A phenylalanine on a helix, flanked by aliphatic side chains and a glutamate, is the landmark of this site on a bacterial DUF6572 domain-containing protein. The binder was a nanobody (VHH).

Target sequence: MSIDQSETVDIISQAPDGTVVLTISDHLEWDAENEHLLLLQEKLNSYFRFLESGEIYESYPCAKGANFLLSLVCQFRPTEVALGFLERVRSIAESAGCGFSWGPLNGAYIDDHN

Starting nanobody: EVQLVESGGGLVQAGESLRLSCAASGSISGHLANGWYRQPPGKQREGVAAIKIQGKIKYAESVKGRFAISKANAKNTVYLQMNSLRPEDTAVYYCKVIQGLDEYWGQGTQVTVSS

The predicted pose of the binder on its target:
Amino acid sequence: MSIDQSETVDIISQAPDGTVVLTISDHLEWDAENEHLLLLQEKLNSYFRFLESGEIYESYPCAKGANFLLSLVCQFRPTEVALGFLERVRSIAESAGCGFSWGPLNGAYIDDHN
Amino acid sequence: EVQLVESGGGLVQAGESLRLSCAASGSISGHLANGWYRQPPGKQREGVAAIKIQGKIKYAESVKGRFAISKANAKNTVYLQMNSLRPEDTAVYYCKVIQGLDEYWGQGTQVTVSS
Repeated sequence: MSIDQSETVDIISQAPDGTVVLTISDHLEWDAENEHLLLLQEKLNSYFRFLESGEIYESYPCAKGANFLLSLVCQFRPTEVALGFLERVRSIAESAGCGFSWGPLNGAYIDDHN
Repeated sequence: EVQLVESGGGLVQAGESLRLSCAASGSISGHLANGWYRQPPGKQREGVAAIKIQGKIKYAESVKGRFAISKANAKNTVYLQMNSLRPEDTAVYYCKVIQGLDEYWGQGTQVTVSS
């Protein structure tokens, strides 16, 4: 994922149940200065703007009427501070009718083996 | 930053109607969601009605058929039409908007329904 490309969506796909999944790939370590969180916040805002504007229906017409899930795929295990942020994002997204989840790509974070 | 001002509350008798308004400081056409919540005396705040992604509307079971949420983008205002009011609808009513990752709340307007 390129942080400087916050205005673009990484991957749009559709789950078997019809849910439209917007996937964010996140390769950054969670730093003590929260620079990663600030970049992530900006990327998430761009995804929500994509939904707010209706641009998604121009790019992905099958999204009309579908449930949405915003899925964050992290390489590194979120810190306690990052988890607090992610839980808050989930709460906000669910209030708007959009799911939010996070986790590793293949069942394990890269730093679980370091 | 979104500022929200609710109005239209008051004291009414059971069976009467009220229309609540929530005026926003900016355009509401770009909001991800708009909603109304209420806090009855001594209870937790609960959802009442929402306009969600794609304009999907959801109501609490207790208000279905009696309340209607709508918005007027040209006036930057979200409405809650409350018909057939009951004493249990007595609460402070709050509007909420979601814009991006931010959640904004109004200060609330009191609705009191006497029998």

All structures and shifts in binding were computed, and none was checked by measurement. Numbering is sequential along each chain, not an antibody scheme, and residues belong to the binder unless assigned to the target. Initially, CDR1 and CDR3 met at that phenylalanine, target F48, while CDR2 reached the loops around target G65 and G97.

## Variant 1: I53→K, Q54→L, I98→Y

In CDR2, I53 lay against target L51, F68 and G97, and Q54 hydrogen-bonded to a target loop's backbone. In CDR3, I98 touched target S95 and A96. Predicted binding was greatly reduced, with no reliable placement of the nanobody. A charge in the hydrophobic surroundings of position 53 is one plausible cause.

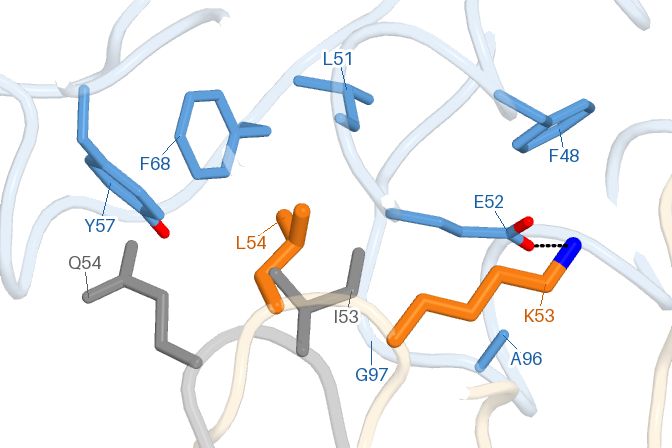
Q54→L and I53→K near target L51, Y57 and F68, with old side chains gray, new ones orange and target residues blue. Dashes in these pictures mark polar contacts in a single prediction; some don't hold up in repeat predictions, and the text doesn't count them.

## Variant 2: A33→M, G100→S, L101→K

A33 in CDR1 touched target A96. In CDR3, the G100 backbone bonded to target E52, and L101 nestled among target Q41, L44, N45, F48 and V89. The variant was predicted to bind far worse. Its docking was uncertain, though burying lysine in leucine's largely nonpolar niche would probably be costly.

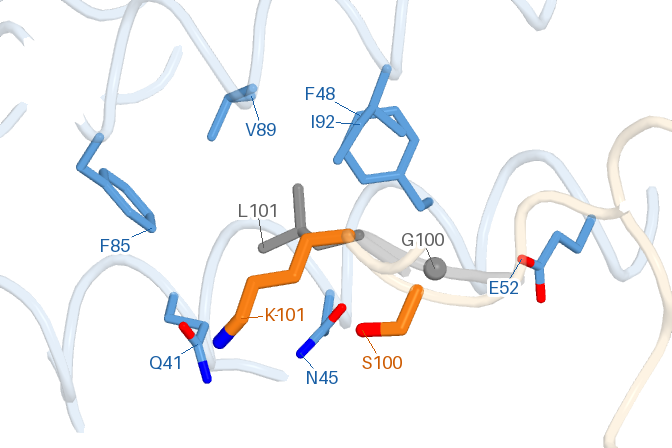
L101→K and G100→S, laid onto the earlier design's pose, near target F48, E52 and V89.

## Variant 3: G30→L, I53→T

G30 in CDR1 grazed target E52, while I53 occupied the patch at target L51 and F68. The modelled interaction got much weaker, and no convincing complex emerged. Threonine may be too small and polar for that patch, or CDR1 may have missed glycine's flexibility.

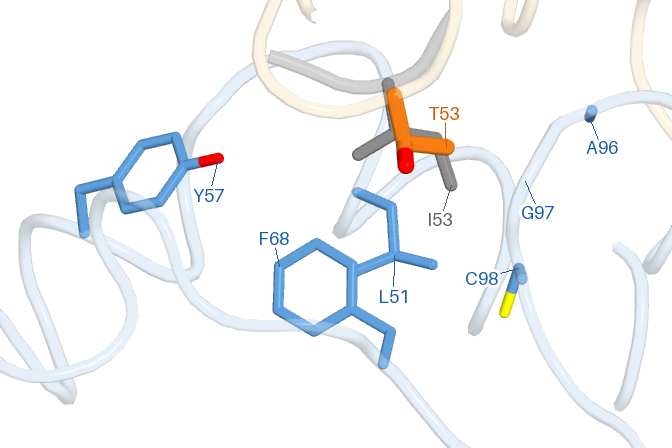
I53→T beside target L51, F68 and A96.

## Variant 4: A33→I, Q54→L, K56→R

A33 met target A96, Q54 bonded to the backbone of target A63, G65 and A66, and its CDR2 neighbor K56 to that of target G65. The changes were predicted to impair binding. I33 kept its contact, and R56 reached target A66 and F68. L54 still touched target Y57 and F68, but leucine cannot make the amide's hydrogen bonds, a likely part of the loss.

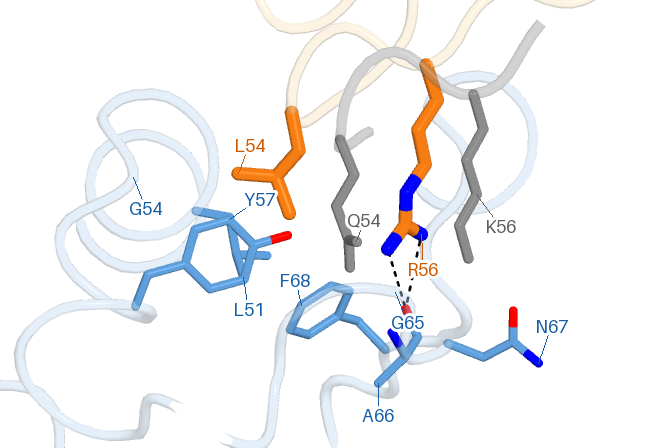
Q54→L and K56→R near target Y57, G65, A66 and F68.

## Variant 5: G30→N, H31→T, K52→Q

G30 and H31 in CDR1 only brushed target E52, and K52 in CDR2 rested on target A96. Predicted binding was improved, and all three changes were carried forward. N30 and T31 stayed peripheral, while Q52 touched target A96 and G97 and hydrogen-bonded to the backbone of target S95. A neutral amide may suit this helix end, although its effect was not isolated.

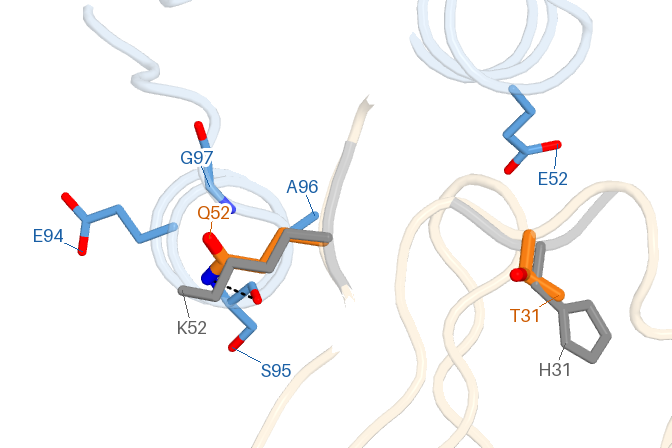
K52→Q and H31→T with target E52, S95, A96 and G97.

## Variant 6: G100→Q

Lacking a side chain, G100 held target E52 through a backbone hydrogen bond. Glutamine was predicted to improve binding and joined the best design so far. Q100 kept that bond, added one from its side chain to the same glutamate, and lay along target N45, F48 and R49. It probably helped by covering unused helix surface while satisfying its polar tip.

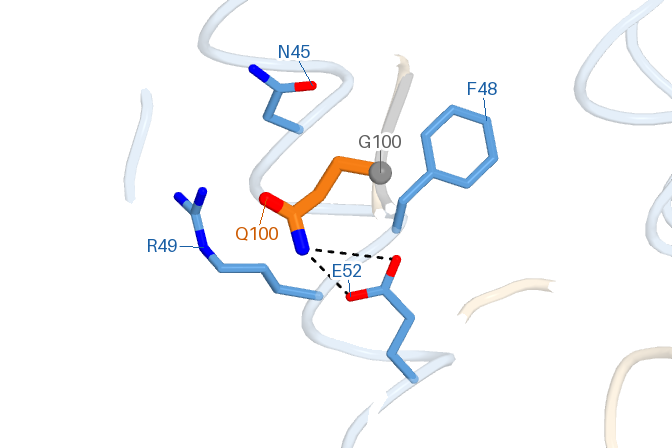
G100→Q against target N45, F48, R49 and E52.

## Variant 7: T31→H, L32→H, Q52→R

T31 skimmed target E52, L32 in CDR1 sat against target F48, E52 and A96, and Q52 bonded to target S95. The modelled interaction got weaker. H31 leaned on target E52, but H32 had no lasting contact and R52 lacked the hydrogen bond. Losing leucine's nonpolar fit, the amide's bond, or both could explain this.

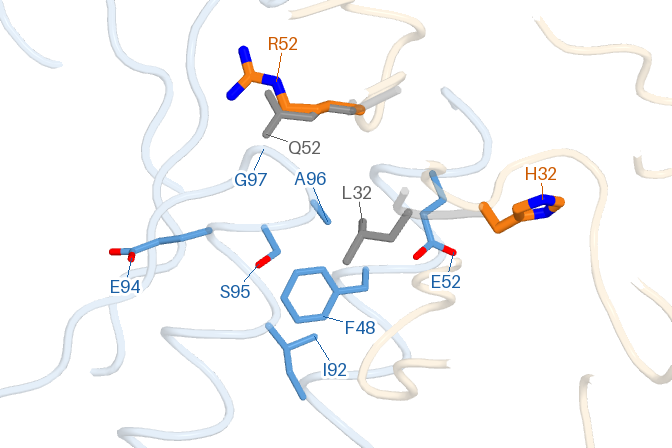
Q52→R and L32→H near target F48, S95 and A96.

## Variant 8: T31→N, L101→N

T31 was at the fringe, whereas L101 contacted target Q41, L44, F48, V89 and I92. This pair was predicted to impair binding severely. N31 remained marginal, and N101 retained only target F48. The likelier cause is asparagine at 101, a polar group poorly matched to a hydrophobic groove between helices.

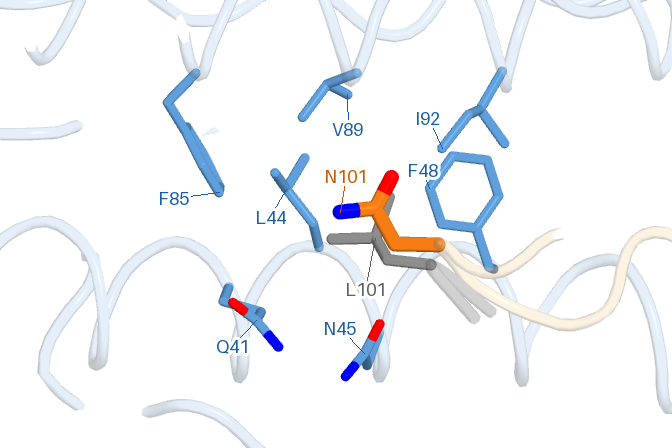
L101→N among target L44, F48, V89 and I92.

## Variant 9: Q99→R, E103→S

In CDR3, Q99 hardly reached target E52, and E103 lay against target I92. Predicted binding was essentially unchanged, and neither change was kept. R99 stayed at the edge, and S103 made no stable contact. Both positions may contribute little directly, or their effects may have cancelled.

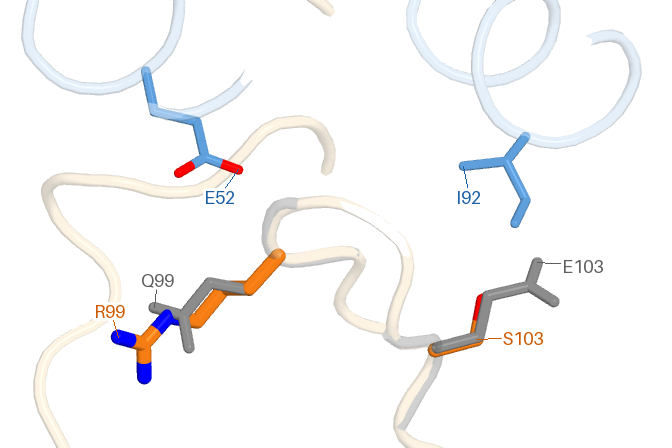
Q99→R and E103→S with target E52 and I92.

## Variant 10: Q100→V

Q100 stretched over target N45, F48 and R49 and bonded to target E52. With valine, the nanobody was predicted to bind far worse. V100 touched only target N45, suggesting that a short, branched side chain can replace neither glutamine's reach nor its hydrogen bonding.

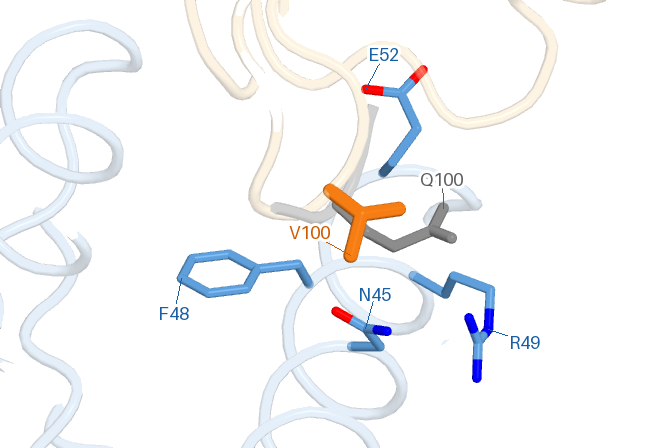
Q100→V beside target N45, F48, R49 and E52.

## Variant 11: E103→D

E103 touched target I92, and this change shortened it by one methylene. Predicted binding was sharply reduced. D103 lost that contact, and Q100 lost its hold on target N45 and F48 and its side-chain bond to target E52. Serine had also given up target I92 in variant 9 without a net penalty, so aspartate may instead have disturbed CDR3's shape.

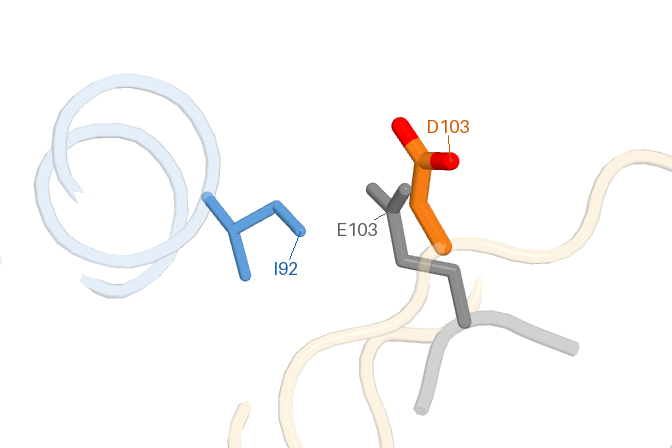
E103→D next to target I92.

## Variant 12: I53→L, I57→L

I53 now touched target F68 and A96, pairing backbones with the latter, while I57 in CDR2 had no regular partner. The variant was predicted to bind better and became the best design so far. L53 preserved the backbone bond and exchanged target F68 for target L51, L57 stayed out of contact, and N30 settled against target S53. Leucine's branching may fit better at 53, though an indirect effect from 57 remains possible.

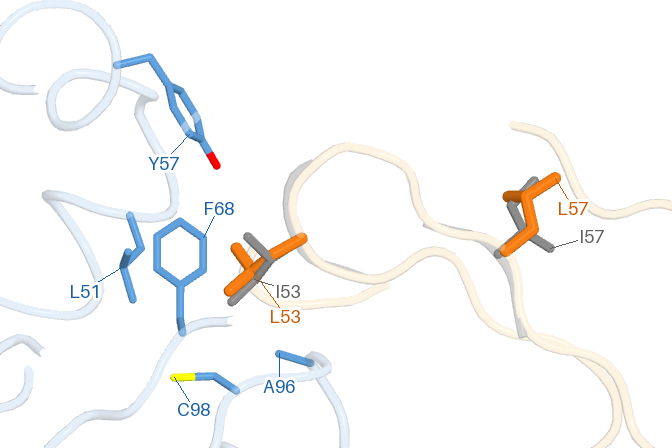
I53→L and I57→L with target L51, F68 and A96.

## Variant 13: L32→R, Q52→S

L32 contacted target F48, E52 and A96, and Q52 bonded to the backbone of target S95. The modelled interaction got far weaker. R32 found no steady partner, and S52 scarcely reached the target. As in variant 7, a nonpolar contact and a hydrogen bond vanished together, so either could be responsible.

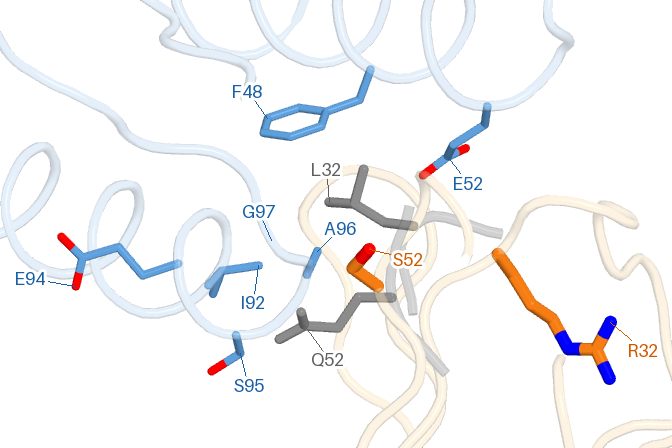
Q52→S and L32→R near target F48, S95 and A96.

## Variant 14: N30→F, L53→Y, L101→Y

N30 lay against target E52 and S53, L53 against target L51 and A96, and L101 in the groove beside target F48. The three aromatics were predicted to impair binding greatly. No dependable bound arrangement emerged, so crowding at the leucine sites is only a guess.

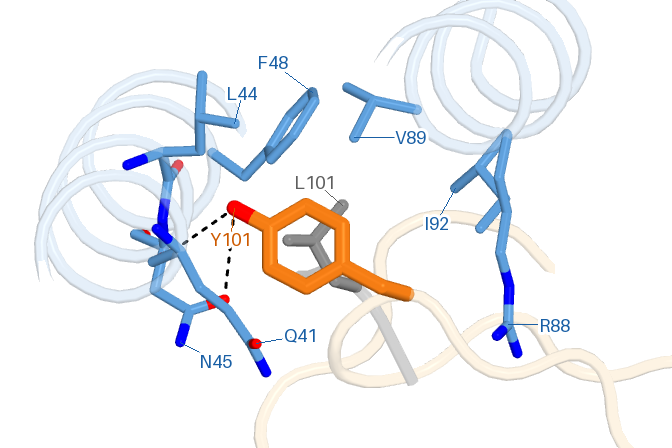
L101→Y among target L44, F48, V89 and I92.

## Variant 15: Q100→K

Q100 covered target N45, F48 and R49 and hydrogen-bonded to target E52. Lysine left predicted binding much reduced. K100 formed no salt bridge with the glutamate and merely grazed target N45 and I92. Length alone seems insufficient, and nearby target R49 may disfavor a positive charge.

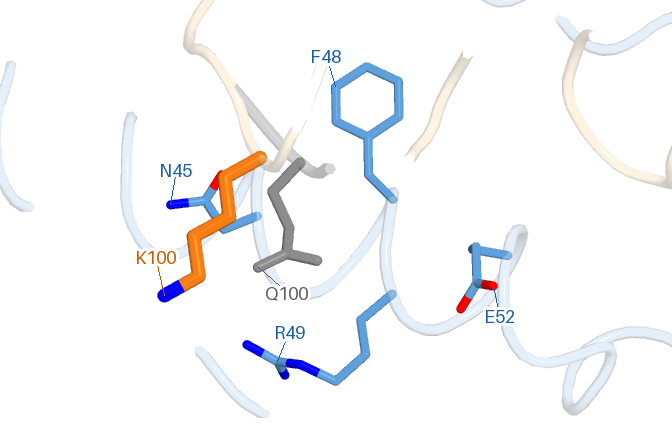
Q100→K near target N45, F48, R49 and E52.

## Variant 16: L53→M, L101→Y

L53 touched target L51 and A96, while L101 reached groove residues including target F85 and V89. This variant was predicted to bind much worse. M53 kept leucine's contacts. Y101 bonded to the backbone of target L44 and N45 but lost target F85 and V89, and CDR1 shed contacts too. The bulky ring may have displaced the nanobody, though methionine could share the blame.

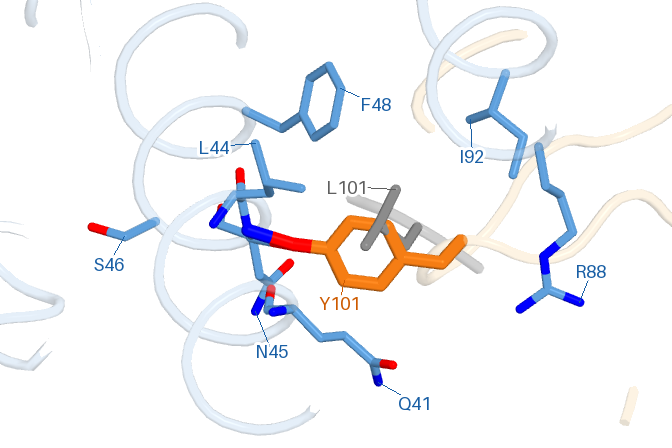
L101→Y beside target L44, N45, F48 and I92.

## Variant 17: L32→I, L53→Y, Q54→W

L32 rested on target F48, L53 on target L51, and Q54 on target Y57, G65 and F68. Predicted binding was heavily reduced, with no trustworthy complex to inspect. Adjacent large rings in CDR2 might have exceeded the available space.

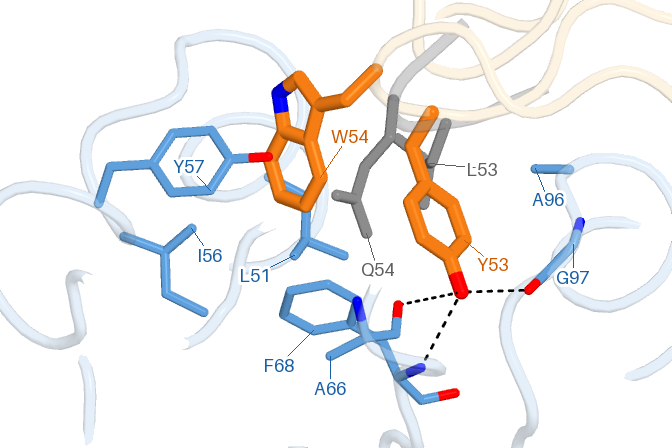
Q54→W and L53→Y near target L51, Y57 and F68.

## Variant 18: Q54→W

Q54 lay by target Y57 and F68 and bonded to the backbone of target G65 and A66. Tryptophan alone was predicted to impair binding. W54 touched target Y57, K64 and G65, and its backbone bonded to the tyrosine, but the loop hydrogen bonds were gone. The larger surface apparently did not compensate.

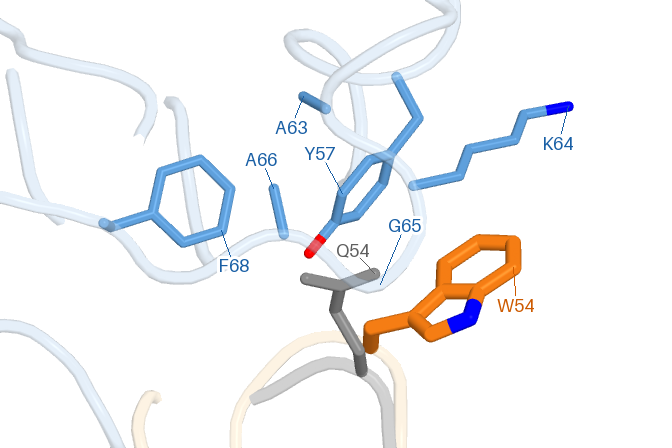
Q54→W against target Y57, K64, G65 and A66.

## What the target wants

The best design overall was variant 12, predicted to bind far better than the start, with a confidently modelled interface. It carried G30→N, H31→T, K52→Q, I53→L, I57→L and G100→Q.

Final nanobody: EVQLVESGGGLVQAGESLRLSCAASGSISNTLANGWYRQPPGKQREGVAAIQLQGKLKYAESVKGRFAISKANAKNTVYLQMNSLRPEDTAVYYCKVIQQLDEYWGQGTQVTVSS

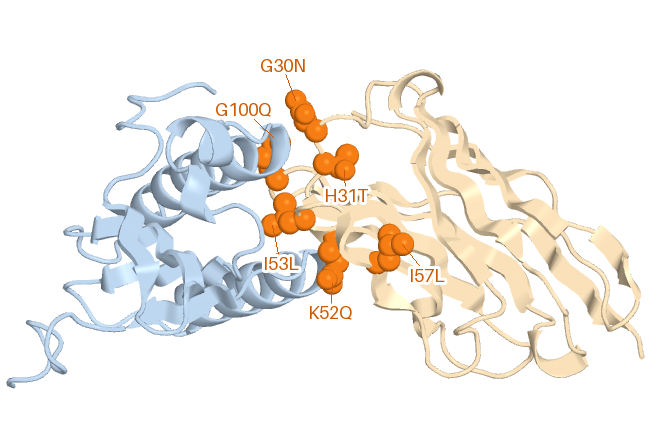
The final complex, with the target pale blue, the binder pale orange and side chains that differ from the start as orange spheres.

The predictions favored medium-sized aliphatic side chains at the hydrophobic spots: L101 in the groove lined by target L44, F48, F85, V89 and I92, L32 against target F48 and A96, and L53 beside target L51. Around them, they favored glutamines, which combine reach with neutral hydrogen bonding: Q100 to target E52, Q52 to the backbone of target S95, and Q54 to that of target G65 and A66.

Single changes argued against valine or lysine at 100, tryptophan at 54 and aspartate at 103. Combined changes suggested, less directly, avoiding polar, charged or bulky aromatic replacements for the three leucines.